Antibody variants against dynein light chain roadblock

The starting design is an antibody Fv whose heavy chain (HC) and light chain (LC) sit across a helix and neighbouring strands of its target, dynein light chain roadblock from Rhabditida.

Target sequence: MADVEETIKRIQAQKGVVGVIVMDSLGRAIRSTLDEEATNQHSTLLQQLCDKTRGVIRELDASNDLTFVRIRTKKNEIMIVPDRDYLLAVFENLAS

Starting design: VH: EVTLKESGPALVKPTQTLTLTCTFSGFSLSALLMFVGWIRQPPGKALEWLANIHSSDRKRYNPSLKNRLTISKDTSKNQVVLTMTNMDPVDTATYYCARLFMMAADVWGQGTMVTVSS VL: DIQMTQSPSSLSASVGDRVTITCLASEDIMGMLAWYQQKPGKAPKLLIYAAHWFESGVPSRFSGSGSGTDYTLTISSLQPEDFATYYCQQGFSLPYTFGGGTKVEIK

Structure prediction before any mutation:
């Protein structure tokens, strides 16, 4: 758990990063720099998205594996990186 | 302070097997998104990624060298070991141990020069 | 394999100059790009990863930008300690690959 906290601090310190969530395979937030309401909303949805994306990749090629997902919207960019039974989500403003 | 140090022979004969050990300190291999790996640089040439290993024992290898490379870890000793078989003079290079975070090598060892010659 | 082409291969500039180094990937690498500085006889040192995120302790005069296949490293005001060879590296697809390097010399 100390290593999860250190990783979050390292990423959150980057200019433009507005949030970091580490969640488990069930979408439960382990650590977050966002408020409780935002954390719960995002963690549930992003875990579900990652599971569906992993399923699509496996259906297309059973020997392949999902390494990360990058989502760009009008306002921000979200990067989701699985690691073992954890997911790391990083929210970055495209800004200005 | 995070450190990595390479150890192994400086001279290897063609066809022999190279074994390099990386001893690291100041971080846990089980930290999120952390890998330890090996990168080499022949004199005057570009850097070449060789292999990395995750705390879950997931291993990744450069496909062009996969049949020659084995990477392993001993977490109780904070060590990662690279074995490279059938060494050839073209494999002469400085071999670096590195910590990888977010697919980038954020901390490097000082490197060890390995010369392959008769 | 994704080829990383750096330009220029070398350059010479004065202290205080703005320097721009480019890196072209042979296919889209989705911003998974790192920049390294290497001085003679030393290991490379990470400057920037994820195209624009800074490694701790990197001076603010260094910045990274780009997307898709085109990426740049900019040194806004070159200092004497910045003479080195600079490398880009993609982390998108195995094998991870490096550019050929850009040697920066200070007058």
């Amino acid at each position: 758990m100390a290593d999860v906290e250190e990783t979050i601090k390292r990423i959150q310190a980057q200019k433009g990063v507005v949030g970091v969530i580490v969640m488990d395979s069930l979408g439960r937030a382990i650590r977050s720099t966002l408020d409780e309401e935002a954390t719960n909303q995002h963690s549930t949805l992003l875990q579900q998205l990652c599971d569906k994306t992993r399923g699509v990749i496996r259906e297309l090629d059973a020997s392949n594996d999902l390494t990360f997902v990058r989502i760009r919207t009008k306002k921000n960019e979200i990067m989701i990186v699985p690691d073992r039974d954890y997911l790391l989500a990083v929210f970055e403003n495209l800004a200005s | 302070e995070v450190t990595l140090k390479e150890s192994g022979p400086a001279l290897v004969k063609p066809t022999q097997t190279l074994t390099l050990t990386c001893t690291f300190s100041g971080f846990s291999l089980s930290a999120l998104l952390m890998f330890v790996g090996w990168i080499r640089q022949p004199p005057g040439k570009a850097l070449e990624w060789l292999a990395n290993i995750h705390s879950s024992d997931r291993k990744r290898y450069n496909p062009s060298l996969k049949n020659r490379l084995t990477i392993s870890k001993d977490t109780s000793k904070n060590q990662v070991v690279l074995t490279m078989t059938n060494m050839d003079p073209v494999d002469t290079a400085t071999y670096y141990c590195a910590r990888l975070f977010m697919m980038a090598a954020d901390v490097w060892g000082q490197g060890t020069m390995v010369t392959v010659s008769s | 394999d994704i080829q990383m082409t750096q330009s220029p291969s070398s350059l010479s500039a004065s202290v205080g100059d703005r320097v721009t180094i480019t890196c072209l990937a042979s296919e889209d690498i989705m911003g998974m790009l790192a920049w390294y500085q290497q001085k003679p006889g030393k290991a490379p040192k990470l400057l920037i990863y994820a195209a624009h995120w800074f490694e701790s302790g990197v001076p603010s005069r260094f910045s990274g930008s780009g997307s898709g296949t085109d990426y740049t490293l900019t040194i806004s005001s070159l200092q004497p300690e910045d003479f080195a060879t600079y490398y880009c590296q993609q982390g998108f697809s195995l094998p991870y690959t490096f550019g050929g390097g850009t040697k920066v010399e200070i007058k």

Numbering runs sequentially along each chain rather than by an antibody scheme. HC Phe101 lies against the target helix, where HC Asp106 and LC Glu55 form salt bridges with target Arg10. HC Leu32 and Leu33 pack around target Asp83, LC Trp53 reaches between helix and strands, and LC Met30, Met32 and Phe92 gather at target Phe68.

All structures and outcomes here are computed predictions, untested by experiment. Each variant is compared with the current lead, initially the starting design.

Is HC L32R/L33M a gain or a loss for binding? A predicted loss. HC Leu32 packs against target Thr7, Val22, Asp83 and Tyr86, and HC Leu33 against target Val81, Asp83 and Leu88. The variant cannot be placed reliably. Arginine may suit this partly nonpolar patch poorly, but either mutation could be responsible.

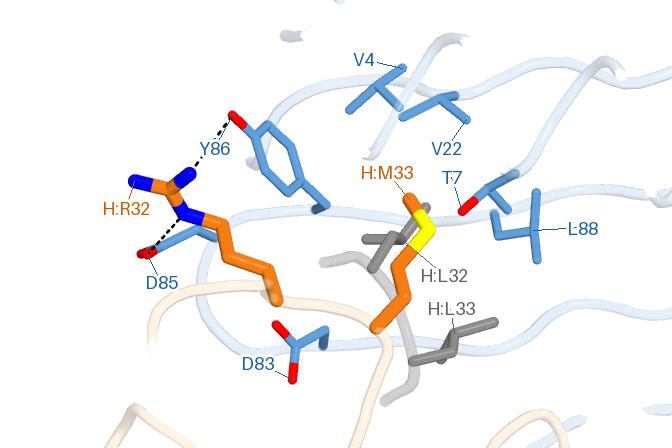
HC L32R/L33M, with old side chains in gray, new ones in orange, and target residues including Val22, Asp83 and Leu88 in blue. These views use one predicted model apiece and draw its polar contacts as dashes; the text counts only contacts that most of the models share.

Could you tell me whether HC F101W/D106E improves affinity? No, predicted affinity drops. HC Phe101 rests on target Thr7, Arg10 and Ile11, while HC Asp106 pairs with that arginine. Both replacements keep the chemical class but add size, which may spoil a close fit, though no dependable structure shows this.

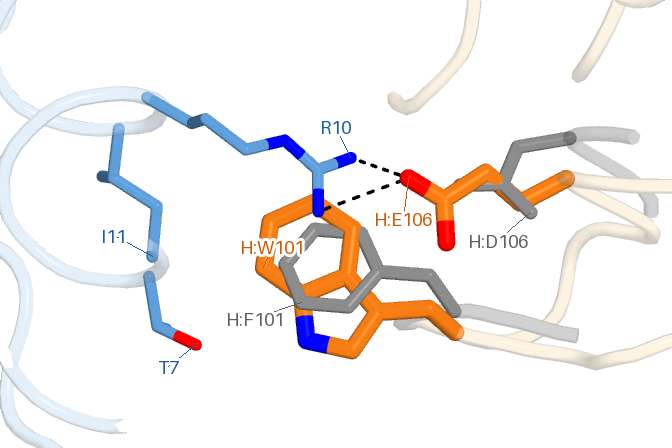
HC F101W/D106E beside target Thr7, Arg10 and Ile11.

Would HC A31S/L33G compromise the binder's hold? Yes, the hold is expected to weaken. HC Ala31 touches target Asp3, and HC Leu33 covers target Val81 and Leu88 while its backbone bonds to target Asp83. The new arrangement is uncertain, but glycine removes a nonpolar side chain and may loosen the loop.

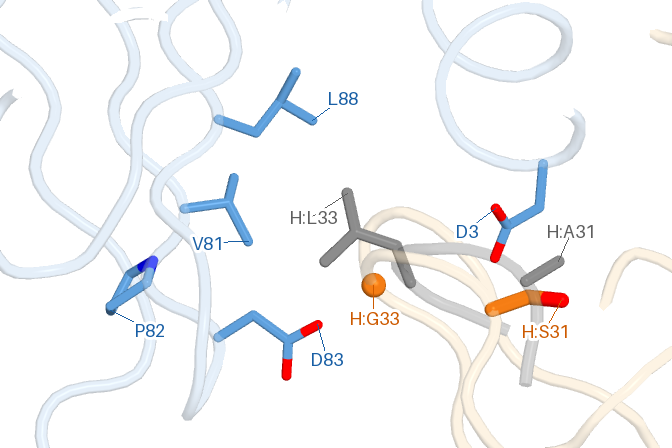
HC A31S/L33G with target Asp3, Val81, Asp83 and Leu88.

In your view, is HC S55G/LC F54M a gain or a loss? Seemingly neither; the prediction is a wash, and the lead stays. Hydrogen bonds from HC Ser55 and the HC Ser30 backbone to target Arg84 disappear, perhaps offset by a new salt bridge between HC Arg60 and target Asp65. LC residue 54 bonds to target Gln14 through its backbone, which methionine preserves.

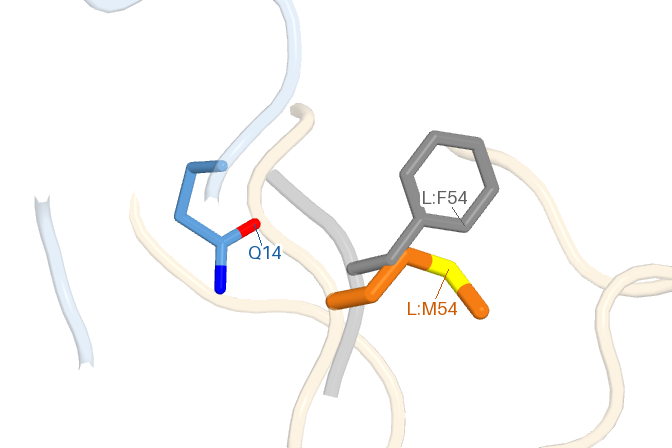
LC F54M next to target Gln14.

Does LC Y49R/E55Q improve affinity for the target? No, computed affinity drops sharply, and no clear binding mode emerges. In the lead, LC Tyr49 grazes target Arg10 and Gln14, and LC Glu55 pairs with that arginine. Removing a negative charge and adding a positive one probably makes this region repel target Arg10, especially with HC Arg99 already nearby.

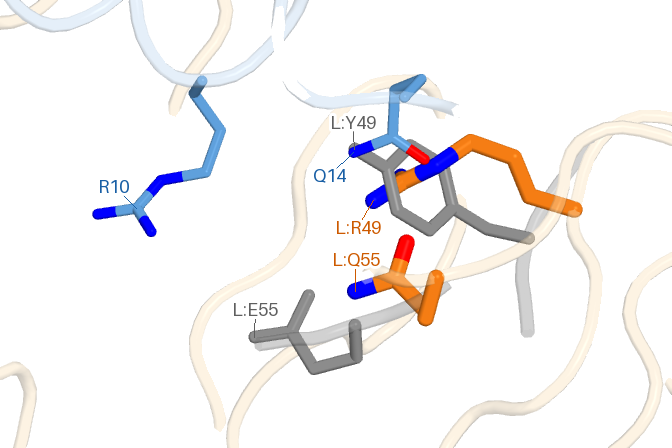
LC Y49R/E55Q with target Arg10 and Gln14.

Would HC L100F/LC W53L weaken the hold? Yes, severely, according to the prediction. HC Leu100 has no steady target contact, whereas LC Trp53 lies against target Ile11, Gln14, Val17, Met79 and Val90 and hydrogen-bonds to target Glu92. Leucine offers neither the broad ring nor its donor, making it the likelier cause, although the mutations come together and the complex is unresolved.

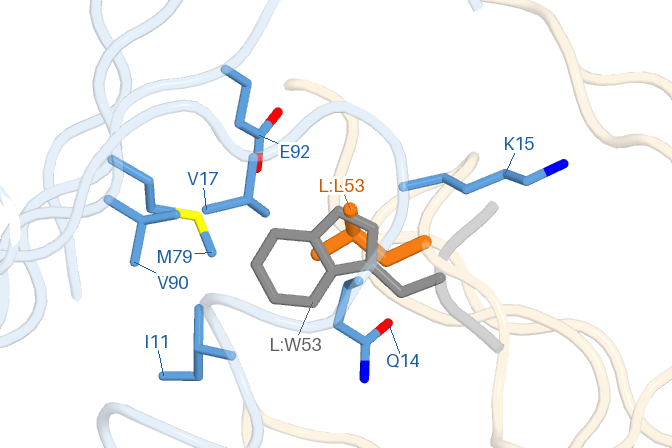
LC W53L among target Ile11, Gln14, Val17, Met79, Val90 and Glu92.

Would you call HC S56D/LC F54L a gain or a loss? A predicted gain, and it becomes the current lead. HC Ser56 only brushes target Arg84, but aspartate packs against it, plausibly helped by opposite charge. LC Leu54 keeps the backbone bond to target Gln14. Elsewhere, the HC Ala31 backbone bonds to target Arg84 and HC Arg58 pairs with target Asp83, while HC Met102 eases off target Met79. Neither mutation can be credited alone.

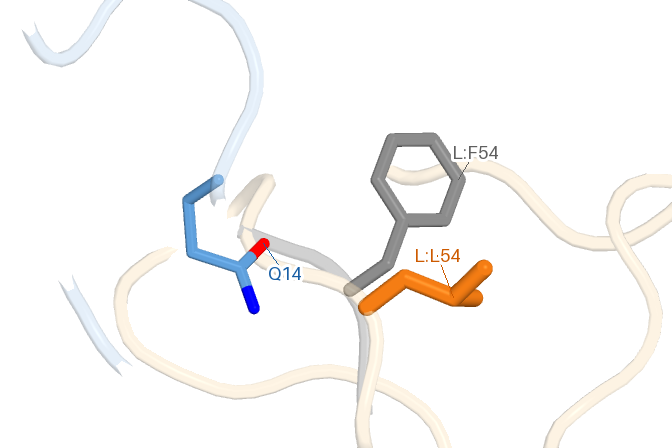
LC F54L next to target Gln14.

Can you say whether LC M30Q/F92W improves affinity? No, modelled affinity drops. LC Met30 packs against target Phe68 and Arg70, while glutamine keeps only the backbone bond to that arginine. LC Trp92 meets target Phe68 as phenylalanine does. The lost packing, along with loss of the HC Arg58 salt bridge, may outweigh renewed contact of HC Met102 and LC Trp53 with target Met79.

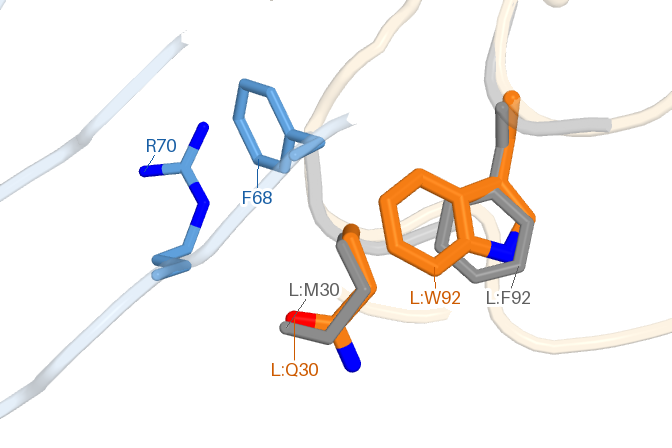
LC M30Q/F92W beside target Phe68 and Arg70.

Is HC D56T/LC W53Y likely to compromise the hold? Yes, a far weaker hold is predicted, with no trustworthy placement. Threonine removes the negative charge beside target Arg84. Tyrosine remains aromatic, but may be unable to cover target Ile11, Val17 and Val90 and reach target Glu92 as tryptophan does. Both changes could contribute.

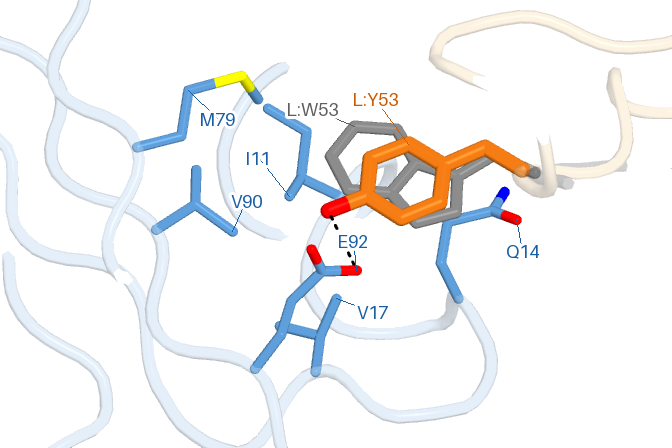
LC W53Y among target Ile11, Val17, Val90 and Glu92.

Is LC Y49L a gain or a loss for binding? A computed loss. This framework tyrosine only skims target Arg10 and Gln14, and leucine makes no lasting contact. The HC Ala31 backbone bond to target Arg84 also goes. Such light contact hardly explains the result, though the ring may support neighbouring loops.

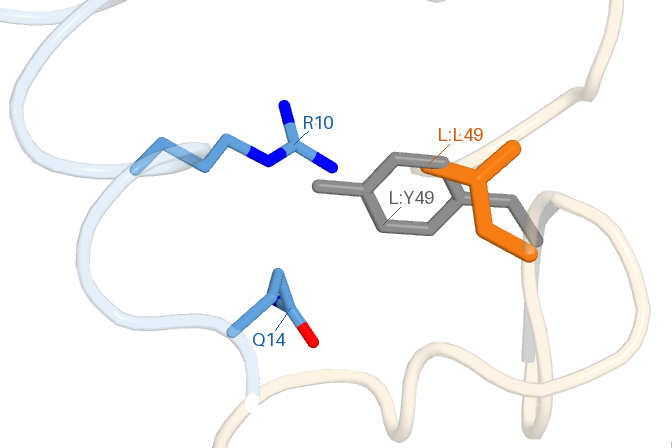
LC Y49L with target Arg10 and Gln14.

Could you tell me whether HC L32R/LC W53F improves affinity? No, predicted affinity falls steeply. HC Leu32 sits against target Val22, Asp83, Tyr86 and Leu88, where burying a charge is probably costly. Phenylalanine is smaller than LC Trp53 and cannot donate its hydrogen bond to target Glu92. Both explanations are inferences, since the variant's position is uncertain.

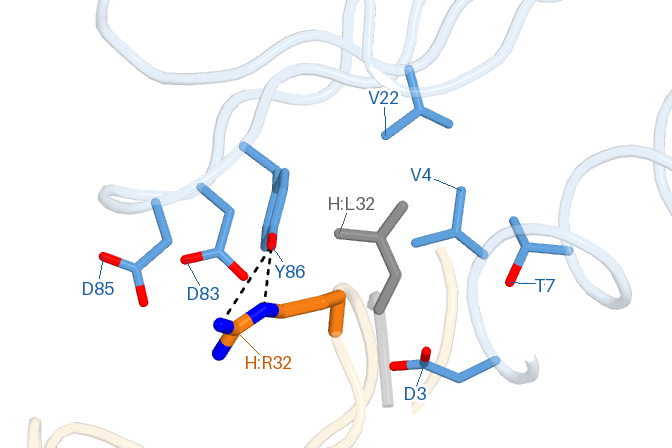
HC L32R near target Thr7, Val22, Asp83 and Tyr86.

Would HC F101Y/LC Y49F loosen the binder's hold? Yes, it is expected to loosen greatly. One mutation adds a hydroxyl to the ring lying on target Thr7, Arg10 and Ile11, and the other removes one near target Arg10 and Gln14. The added hydroxyl might crowd the helix, but there is no reliable complex to inspect, and the effects cannot be separated.

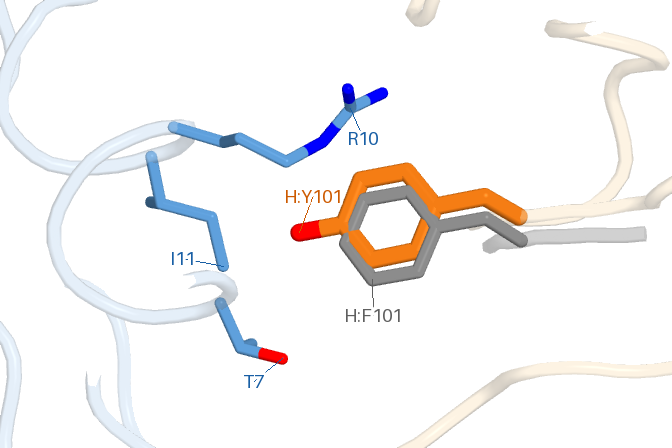
HC F101Y against target Thr7, Arg10 and Ile11.

In your view, is HC M102L/LC F92A a gain or a loss? A modelled gain, and both mutations join the current lead. HC Met102 lightly touches target Met79 and Leu88, while leucine lightly touches target Ile11, Val81 and Leu88. LC Ala92 still meets target Phe68, so a ring seems unnecessary there. The HC Leu32 backbone gains a bond to target Asp3, suggesting that the pair lets the binder settle better.

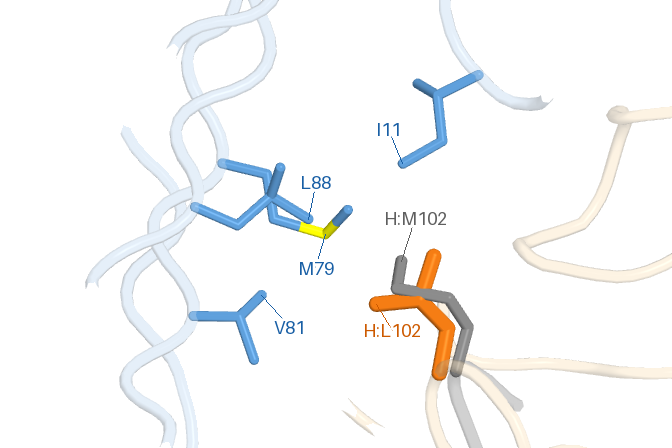
HC M102L among target Ile11, Met79, Val81 and Leu88.

Does HC F101D improve affinity? No, computed affinity drops heavily, and the binder finds no convincing position. Aspartate could in principle pair with target Arg10, but it gives up the ring that covers target Thr7, Arg10 and Ile11. This lone mutation suggests that charge cannot replace nonpolar packing here.

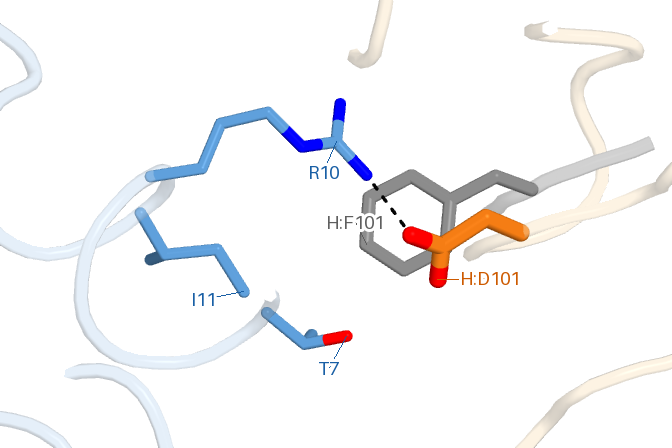
HC F101D beside target Thr7, Arg10 and Ile11.

Would HC L33H/R58S compromise the hold? Yes, the predicted hold weakens. Histidine retains leucine's contacts with target Val81, Asp83 and Leu88, and even adds a hydrogen bond to the target Val81 backbone. Serine loses the faint contact of HC Arg58 with target Asp83 and Arg84, and the HC Leu32 bond to target Asp3 disappears. Burying a polar ring, or removing charge near target Asp83, may cost more than the new bond repays.

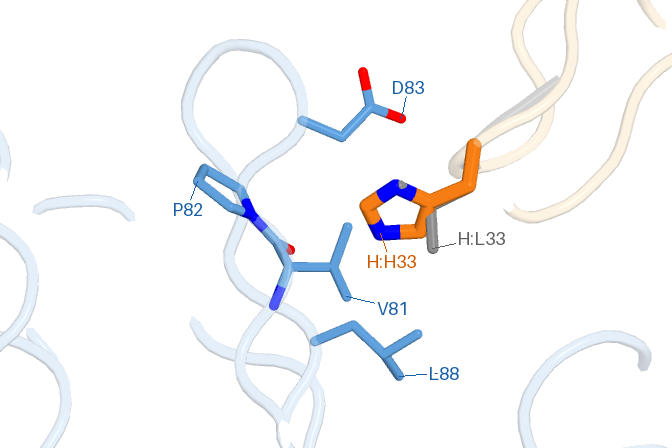
HC L33H with target Val81, Pro82, Asp83 and Leu88.

Would you call HC A31S a gain or a loss? Neither; predicted binding is about the same, and alanine stays. Serine keeps both the packing on target Asp3 and the backbone bond to target Arg84. This tolerance points to glycine as the likely problem in HC A31S/L33G, although that variant has a different background.

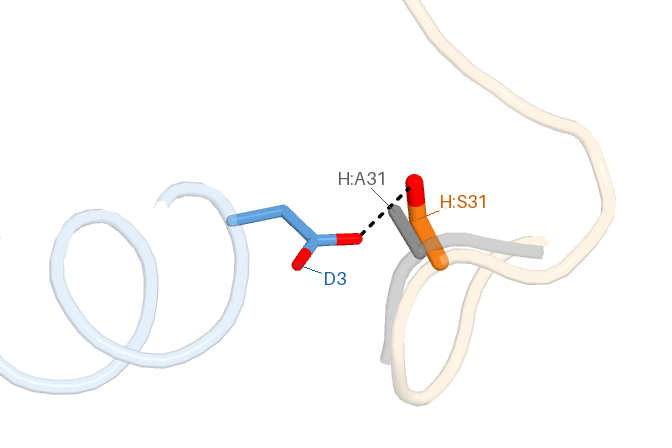
HC A31S next to target Asp3.

Can you say whether HC L100F improves affinity? Yes, predicted affinity improves, and this variant becomes the current lead. Neither side chain contacts the target steadily, and HC His54 loses its bond to target Asp83 and its packing on target Arg84. The contacts therefore do not explain the gain. The larger ring might brace the loop carrying HC Phe101.

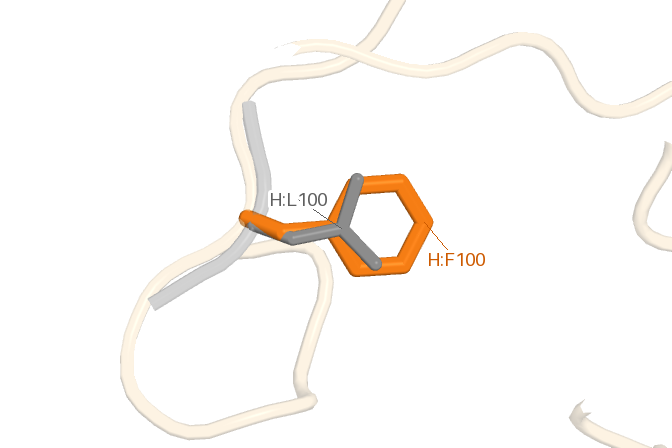
HC L100F, with no target residue close enough to be drawn.

Is LC W53N likely to compromise the hold? Yes, the modelled hold is far weaker. Asparagine merely brushes target Gln14 and Lys15, giving up tryptophan's broad packing and its bond to target Glu92. HC Ala31, Leu32 and Leu102 also lose contacts. New ones, from HC Arg60, HC Met103 and LC Tyr49 to target Asp65, Phe68 and Gln14 respectively, apparently fail to compensate. This isolates the importance of LC Trp53, also the probable reason HC L100F/LC W53L fares badly.

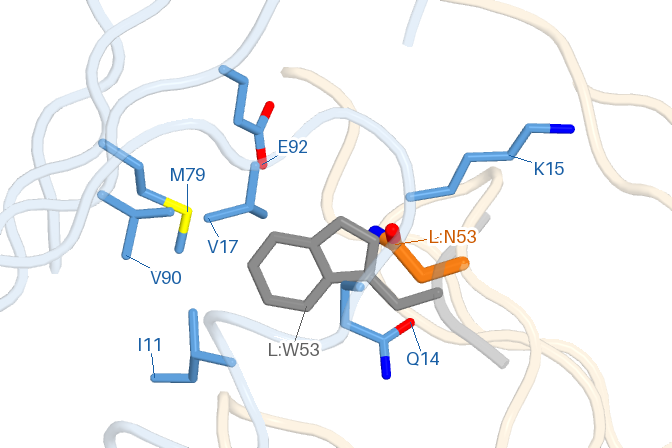
LC W53N among target Ile11, Gln14, Lys15, Val17, Met79, Val90 and Glu92.

The best design overall carries HC S56D/L100F/M102L and LC F54L/F92A. It is predicted to bind far better than the starting design, and its interface is modelled with confidence.

Final design: VH: EVTLKESGPALVKPTQTLTLTCTFSGFSLSALLMFVGWIRQPPGKALEWLANIHSDDRKRYNPSLKNRLTISKDTSKNQVVLTMTNMDPVDTATYYCARFFLMAADVWGQGTMVTVSS VL: DIQMTQSPSSLSASVGDRVTITCLASEDIMGMLAWYQQKPGKAPKLLIYAAHWLESGVPSRFSGSGSGTDYTLTISSLQPEDFATYYCQQGASLPYTFGGGTKVEIK

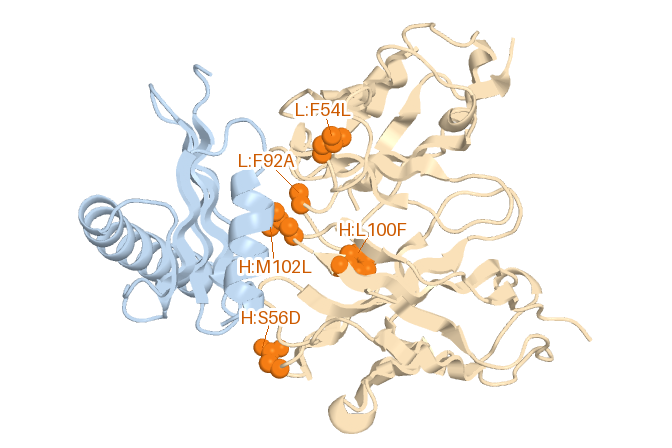
The whole final complex, with the target pale blue, the binder pale orange, and side chains that differ from the start as orange spheres.

Against this target, the predictions favor aromatic anchors at LC 53 and HC 101. Tryptophan at LC 53 covers the nonpolar surface between helix and strands while bonding to target Glu92, and phenylalanine at HC 101 lies along the helix. They also favor leucines at HC 32 and 33, methionine at LC 30 against target Phe68, and tyrosine at LC 49. Acidic HC Asp106 and LC Glu55 appear to suit target Arg10, as HC Asp56 does target Arg84, though much of this evidence comes from paired mutations.

Phenylalanine is favored at HC 100 despite lacking steady contact, as is HC Leu102 together with LC Ala92. HC 31 accepts alanine or serine, and LC 54, which bonds through its backbone, accepts several nonpolar side chains. The predictions argue against replacing either anchor, even with another aromatic, putting polar residues or glycine in the leucine patch, and making the surroundings of target Arg10 more positive.